The starting design was a 126-residue nanobody that sat against the UPF0213 protein Dd703_3334, from Enterobacterales, using both its CDRs and its framework. All structures and binding changes here were computed by a model that scores predicted interfaces, not measured.

Target: MTTSTTLWFLYILRTTGGQLYTGITTDVTRRLAQHQAGKGARSLRGKGALALVYHCVVNDRSAALKWEYRVKQLTKKQKERLVQTQPLHVADFFSRLRAD

Starting nanobody: QVQLVESGGGLVQPGGSLRLSCAASGFSFSTYPNVHMGWFRQAPGQGLEAVAAIRLSDGYTYYADSVKGRFTISRDNSKNTLYLQMNSLRAEDTAVYYCAAEFRYSTPVGTFKMYWGQGTLVTVSS

Folding the sequences together gives this model.
Amino acid sequence: MTTSTTLWFLYILRTTGGQLYTGITTDVTRRLAQHQAGKGARSLRGKGALALVYHCVVNDRSAALKWEYRVKQLTKKQKERLVQTQPLHVADFFSRLRAD
Amino acid sequence: QVQLVESGGGLVQPGGSLRLSCAASGFSFSTYPNVHMGWFRQAPGQGLEAVAAIRLSDGYTYYADSVKGRFTISRDNSKNTLYLQMNSLRAEDTAVYYCAAEFRYSTPVGTFKMYWGQGTLVTVSS
Repeated sequence: MTTSTTLWFLYILRTTGGQLYTGITTDVTRRLAQHQAGKGARSLRGKGALALVYHCVVNDRSAALKWEYRVKQLTKKQKERLVQTQPLHVADFFSRLRAD
Repeated sequence: QVQLVESGGGLVQPGGSLRLSCAASGFSFSTYPNVHMGWFRQAPGQGLEAVAAIRLSDGYTYYADSVKGRFTISRDNSKNTLYLQMNSLRAEDTAVYYCAAEFRYSTPVGTFKMYWGQGTLVTVSS
């Protein structure tokens, strides 16, 4: 089963102050540890404990970049609703937005 | 220990149908509501593609656009088995199909663990 192909994830972190951060990675556990150690995104440095509040599998890097961009364009209220809803795939959230 | 065993792959003509099964052991679909299960596939030289997924707690489903209307994910809790019914098969559905289970843990760190089956080959060819 070993493959050279890497699975990508979209994830959302919440800071102690309540801010939401969206990212993509091939290894959520390692990336969260990097952020927590101050070795990840500059915007997360000094923000206290970070909590993983959402993740989903996205197919590849191209899909991950697409969904990261779209999620980053959401308002804070919309991101909180996404986290509350916990869709199996982020695409389902955007489909529901269009139906509203 | 969690184990997932796929079966039901094979050679099928375009337009045909096939049903994949994934027998799970080491946990119960009925008692572990924080498990998401799904099917992934990988064609030669391609990346993994999420095909369909189901949330065991409430039966909510997801389908990739490429398979909507043709594939159906389902489960039978009494048999601890996940299924993928594949209809109207096309050559581009040819791939190794993997069953996966994602266990989610409600900690402040937010951890999860993925378990994978060995895969079952589906070939769609004249």

Numbering runs sequentially along each chain. In CDR3, E102 and R104 hydrogen-bonded to target H55, a strand residue, while F112 lay against target F9, V28 and H55. Binder H36, R55, Y60 and Y62 gathered around L88 in a target loop, and the framework covered target M1, L7 and V57.

## Candidate 1: E102T/F112M

With E102T/F112M in place, the binder was predicted to fall far short of the starting design, which remained the template. The pair removed a carboxylate bonded to target H55 and a ring resting on target F9 and V28. No reliable complex emerged, and either loss could have been responsible.

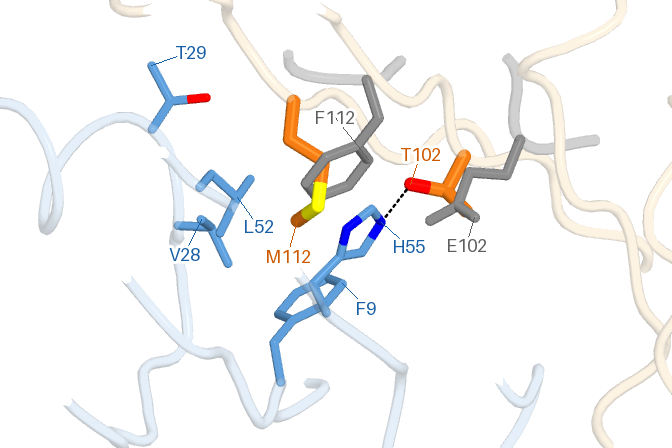
F112M and E102T, with old side chains in gray, new ones in orange, and target F9, V28, T29, L52 and H55 in blue. Throughout, dashed lines are the polar contacts of just the one model drawn; some don't hold up in repeat predictions, and the text doesn't count them.

## Candidate 2: T31S/T111S

With T31S/T111S, modelled binding was about the same as for the template, which was kept. Neither position, in CDR1 and CDR3 respectively, held a steady target contact before or after, so their methyl groups appeared dispensable.

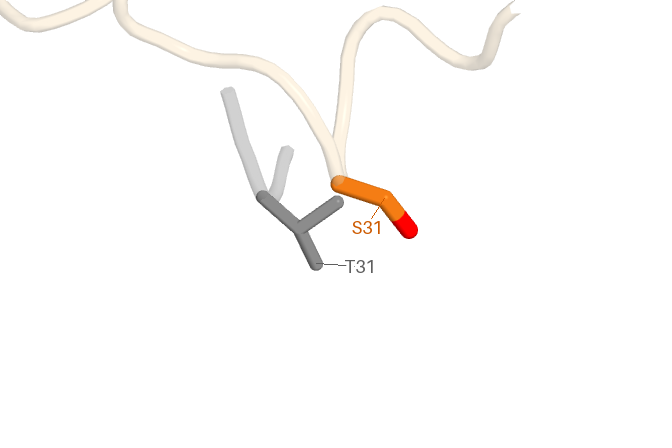
T31S, with no target residue near enough to draw.

## Candidate 3: Y60S/T111S

With Y60S/T111S, predicted binding came out stronger, and this became the template. In CDR2, Y60 had packed against target L88 and hydrogen-bonded to target D92, whereas serine only grazed L88. S111 stayed out of contact, and binder R104 gained a hydrogen bond to target H55. Since T111S had appeared in a neutral pair, Y60S was the likelier cause, although its own contacts did not explain the gain.

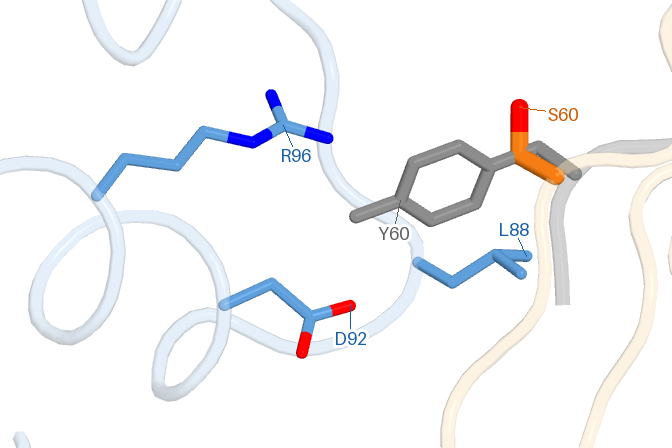
Y60S beside target L88, D92 and R96.

## Candidate 4: P108L/F112Y

Once P108L/F112Y was introduced, the binder was predicted to hold the target more loosely, and the pair was dropped. Position 108 made no steady contact either way. Y112 kept target F9 and H55 but lost V28, suggesting that a hydroxyl suited this largely nonpolar patch poorly. Losing the proline may also have altered CDR3.

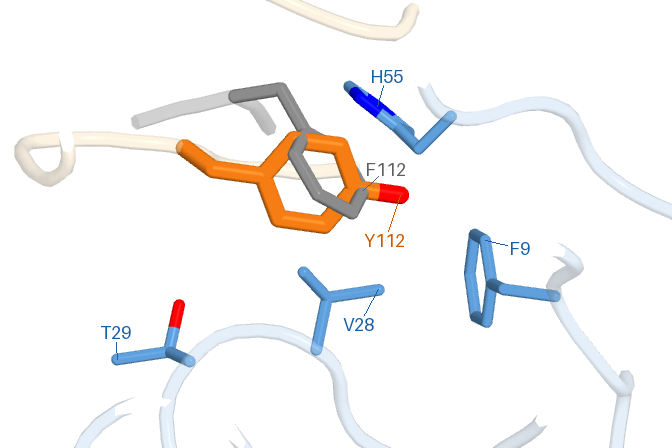
F112Y against target F9, V28, T29 and H55.

## Candidate 5: T107G/M114I

For T107G/M114I, computed binding went up, giving a new template. M114 had only brushed target L7, but the branched isoleucine packed against target F9. G107, like the threonine, made no steady contact, though its flexibility may have helped CDR3 settle. Binder V109 gained a backbone-to-backbone hydrogen bond with target strand residue L52, while binder R104 lost its bond to the target H55 backbone. Neither replacement was tested alone.

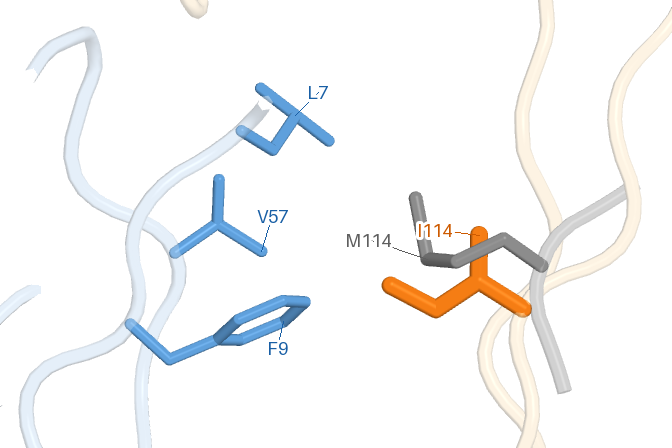
M114I near target L7, F9 and V57.

## Candidate 6: G110I/F112H

Carrying G110I/F112H, the binder underperformed the template in the prediction and was set aside. I110 reached target L32 and L52, where glycine had hardly touched L52. The more polar H112, however, lost target V28 and L52, and the binder's V109 backbone bond disappeared. The added packing apparently could not compensate.

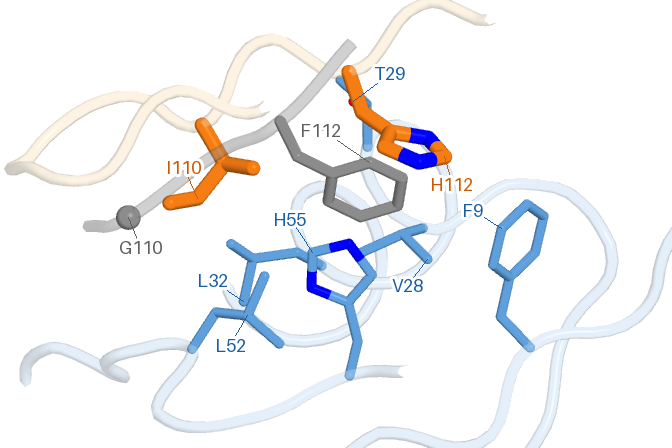
F112H and G110I among target F9, V28, L32, L52 and H55.

## Candidate 7: S60V/R104Q

With S60V/R104Q in place, predicted binding was weaker, so the template stood. Valine skimmed target L88 just as serine had. R104 had been hydrogen-bonding to target Q86, while the shorter, neutral glutamine merely brushed target H55, making lost reach a plausible explanation.

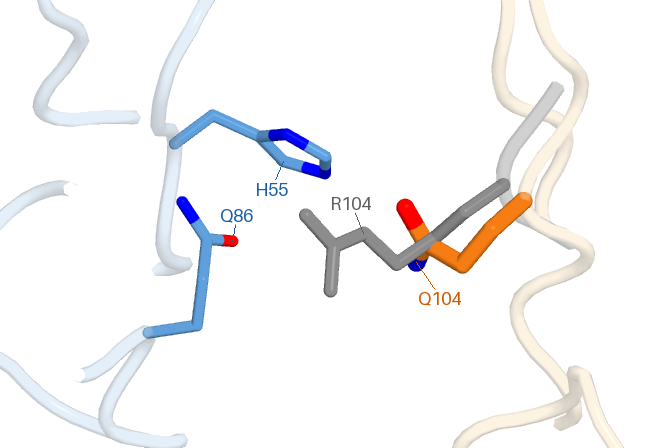
R104Q with target H55 and Q86.

## Candidate 8: R104A/I114E

With R104A/I114E, computed binding came out far weaker, and neither replacement was kept. The complex could not be modelled with confidence. Alanine cannot reproduce arginine's bond to target Q86, and glutamate would bring a charge to where isoleucine had met target F9, so both were suspect.

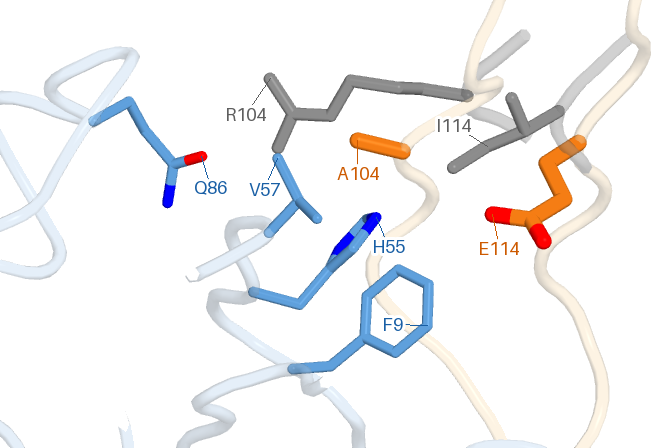
I114E and R104A with target F9, H55, V57 and Q86.

## Candidate 9: E102D/F112H

Once E102D/F112H was made, the nanobody was expected to bind far more loosely, and the template stayed. The pair shortened the acid bonded to target H55 and put a polar ring at the target F9/V28 patch. Without a dependable pose, contacts could not apportion the loss.

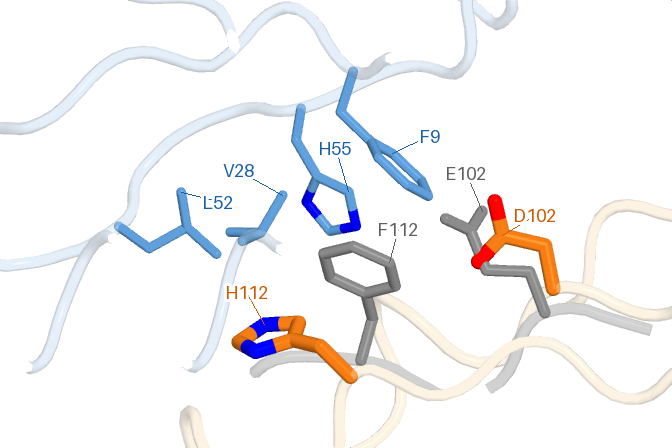
F112H and E102D near target F9, V28, L52 and H55.

## Candidate 10: H36F/F112H

For H36F/F112H, predicted binding dropped steeply, and the pair was discarded. In CDR1, H36 had rested on target L88, but no trustworthy pose showed what phenylalanine did there. F112H had now lost ground with three different partners, which pointed toward the histidine without isolating it.

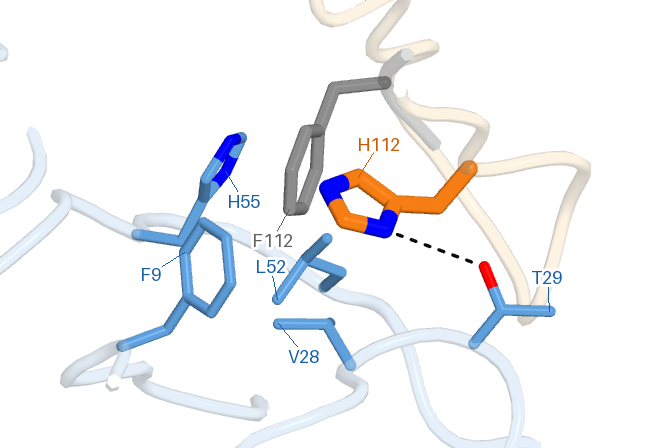
F112H beside target F9, V28, T29, L52 and H55.

## Candidate 11: R104L/F112W

With R104L/F112W in place, the modelled binder badly underperformed the template and did not replace it. Its placement on the target was uncertain. Leucine cannot form the side-chain hydrogen bond to target Q86, and tryptophan may have been too bulky for the patch phenylalanine had occupied.

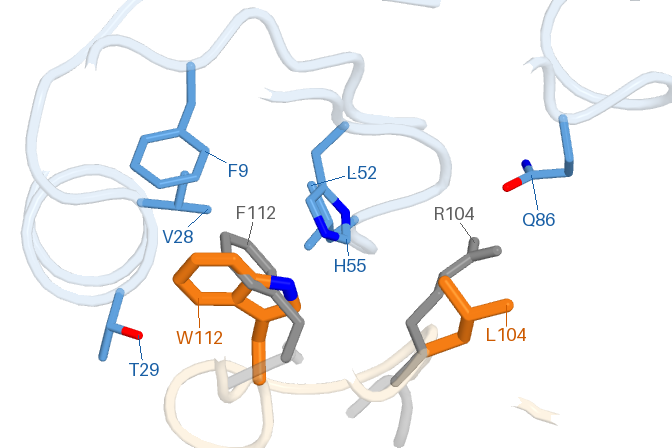
F112W and R104L with target F9, V28, L52, H55 and Q86.

## Candidate 12: R104Y/I114W

With R104Y/I114W, expected binding was far weaker than for the template, which was retained. Y104 leaned on target H55 instead of bonding to Q86. W114 still met target F9, but binder F112 lost that contact and the V109 backbone bond went too, as though the larger rings had crowded CDR3.

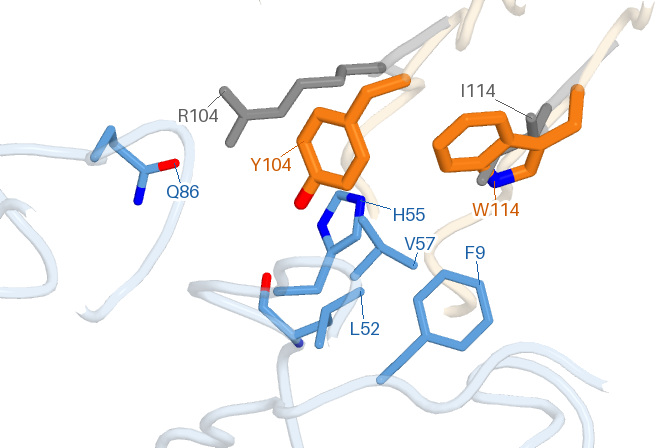
I114W and R104Y among target F9, L52, H55, V57 and Q86.

## Candidate 13: T61N/R104G

With T61N/R104G, predicted binding came out much weaker, leaving the template unchanged. In CDR2, position 61 stayed at the fringe of target L88 and D92. G104 gave up the bond to target Q86 and only grazed L52. Binder R55 also lost its packing against target L88, and binder V109 its backbone bond, so removing the arginine may have loosened both regions.

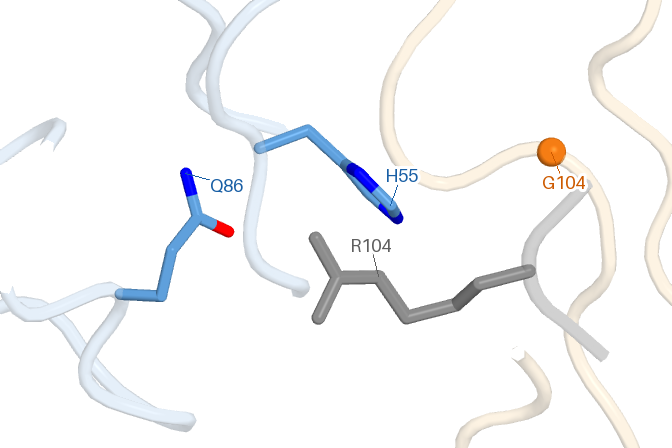
R104G near target H55 and Q86.

## Candidate 14: I54V/E102S

Once I54V/E102S was introduced, the binder bound more loosely in the model and was not carried forward. Position 54 in CDR2 remained marginal to target L88. S102 kept a hydrogen bond to target H55 but lacked glutamate's packing and charge. CDR1 and CDR2 gained contacts with target T85, Q86 and L88, apparently too little to offset this and the loss of binder V109's backbone bond.

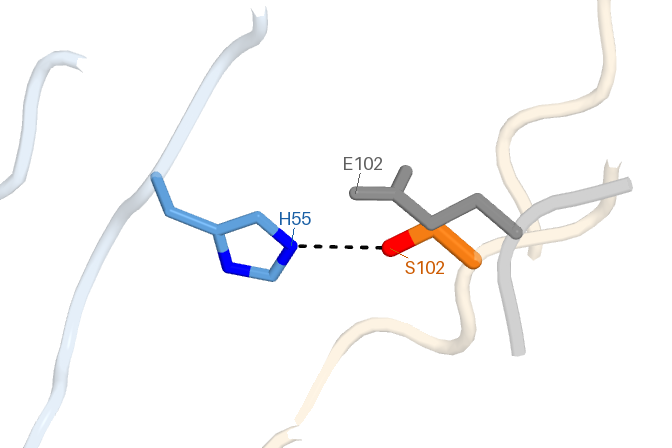
E102S beside target H55.

## Candidate 15: E102N/P108A

For E102N/P108A, computed binding fell sharply, and the template held. N102 still bonded to and packed against target H55, so those contacts did not explain the fall. A108 lost proline's light touch on target A51, and neighbouring binder V109 lost its backbone bond, despite gains elsewhere. The missing charge or a less constrained loop could have been to blame.

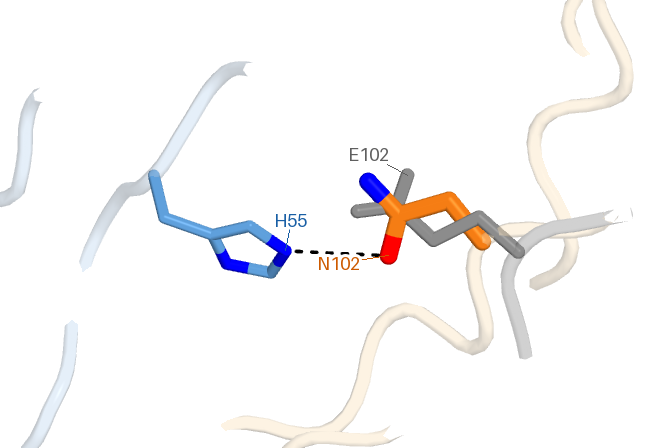
E102N beside target H55.

## Candidate 16: P33G/E102D

With P33G/E102D in place, the binder was predicted to outperform the template by a wide margin, and replaced it. D102 kept the charge, hydrogen bond and packing at target H55 on a shorter side chain. Position 33 in CDR1 made no steady contact before or after. In CDR2, A53 now packed against target L88, R55 bonded to the target T85 backbone, and Y62 reached target D92, while framework L48 left target L7.

A shorter acid and a more flexible CDR1 may have let CDR2 seat better. E102D had fared very poorly alongside F112H, so its partner mattered, and the credit belongs to the pair.

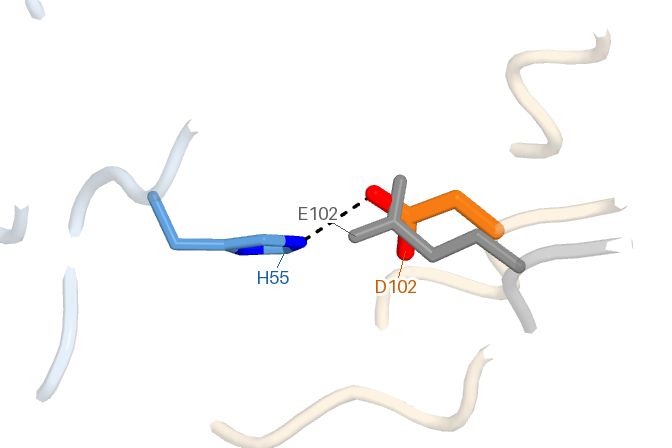
E102D beside target H55.

## Candidate 17: V109T/I114N

With V109T/I114N, predicted binding was far weaker, and the template was kept. T109 preserved the bond to target L52, as a backbone interaction readily allows. The polar N114 lost target F9, and binder D102 and Y62 lost packing against target H55 and D92, respectively. Removing the hydrophobic side chain at 114 seemed the likelier cause.

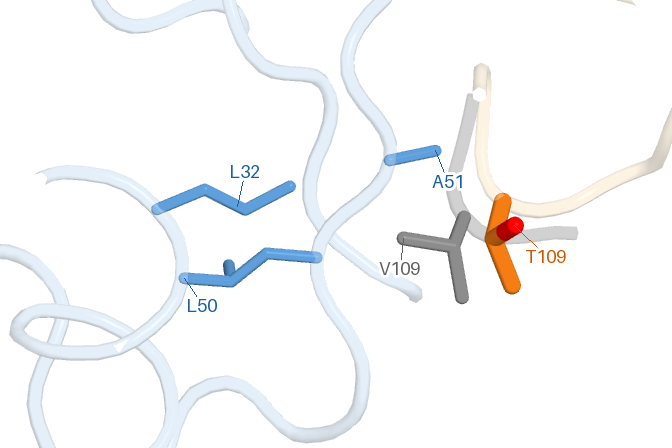
V109T near target L32, L50 and A51.

## The final design and what the target favors

The best design was candidate 16, which carried P33G/Y60S/E102D/T107G/T111S/M114I. Its interface was confidently modelled, and it was predicted to bind far better than the start.

Final nanobody: QVQLVESGGGLVQPGGSLRLSCAASGFSFSTYGNVHMGWFRQAPGQGLEAVAAIRLSDGSTYYADSVKGRFTISRDNSKNTLYLQMNSLRAEDTAVYYCAADFRYSGPVGSFKIYWGQGTLVTVSS

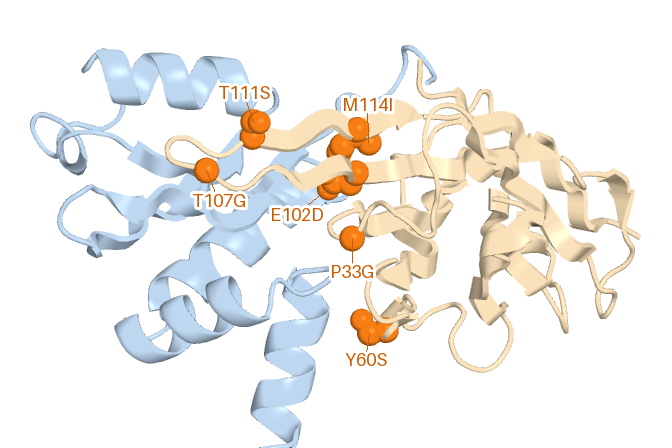
The final complex, with the target pale blue, the binder pale orange and side chains that differ from the start as orange spheres.

The predictions favored a CDR3 with phenylalanine at 112, covering target F9, V28, L52 and H55, and a compact hydrophobic residue at 114 against target F9. Around target H55 and Q86 they favored an acid at binder 102, best as aspartate together with G33, and arginine at 104. They also favored a loop shape that let binder 109 pair its backbone with target L52. Binder H36, A53, R55 and Y62 enclosed target L88 without needing a large residue at 60, while the framework, never varied, covered the target's N-terminal stretch.

Because replacements came in pairs, the cautions are inferences. The predictions argued against a polar, flexible or larger substitute for F112, a polar or oversized residue at 114, a neutral residue at 102, and giving up R104.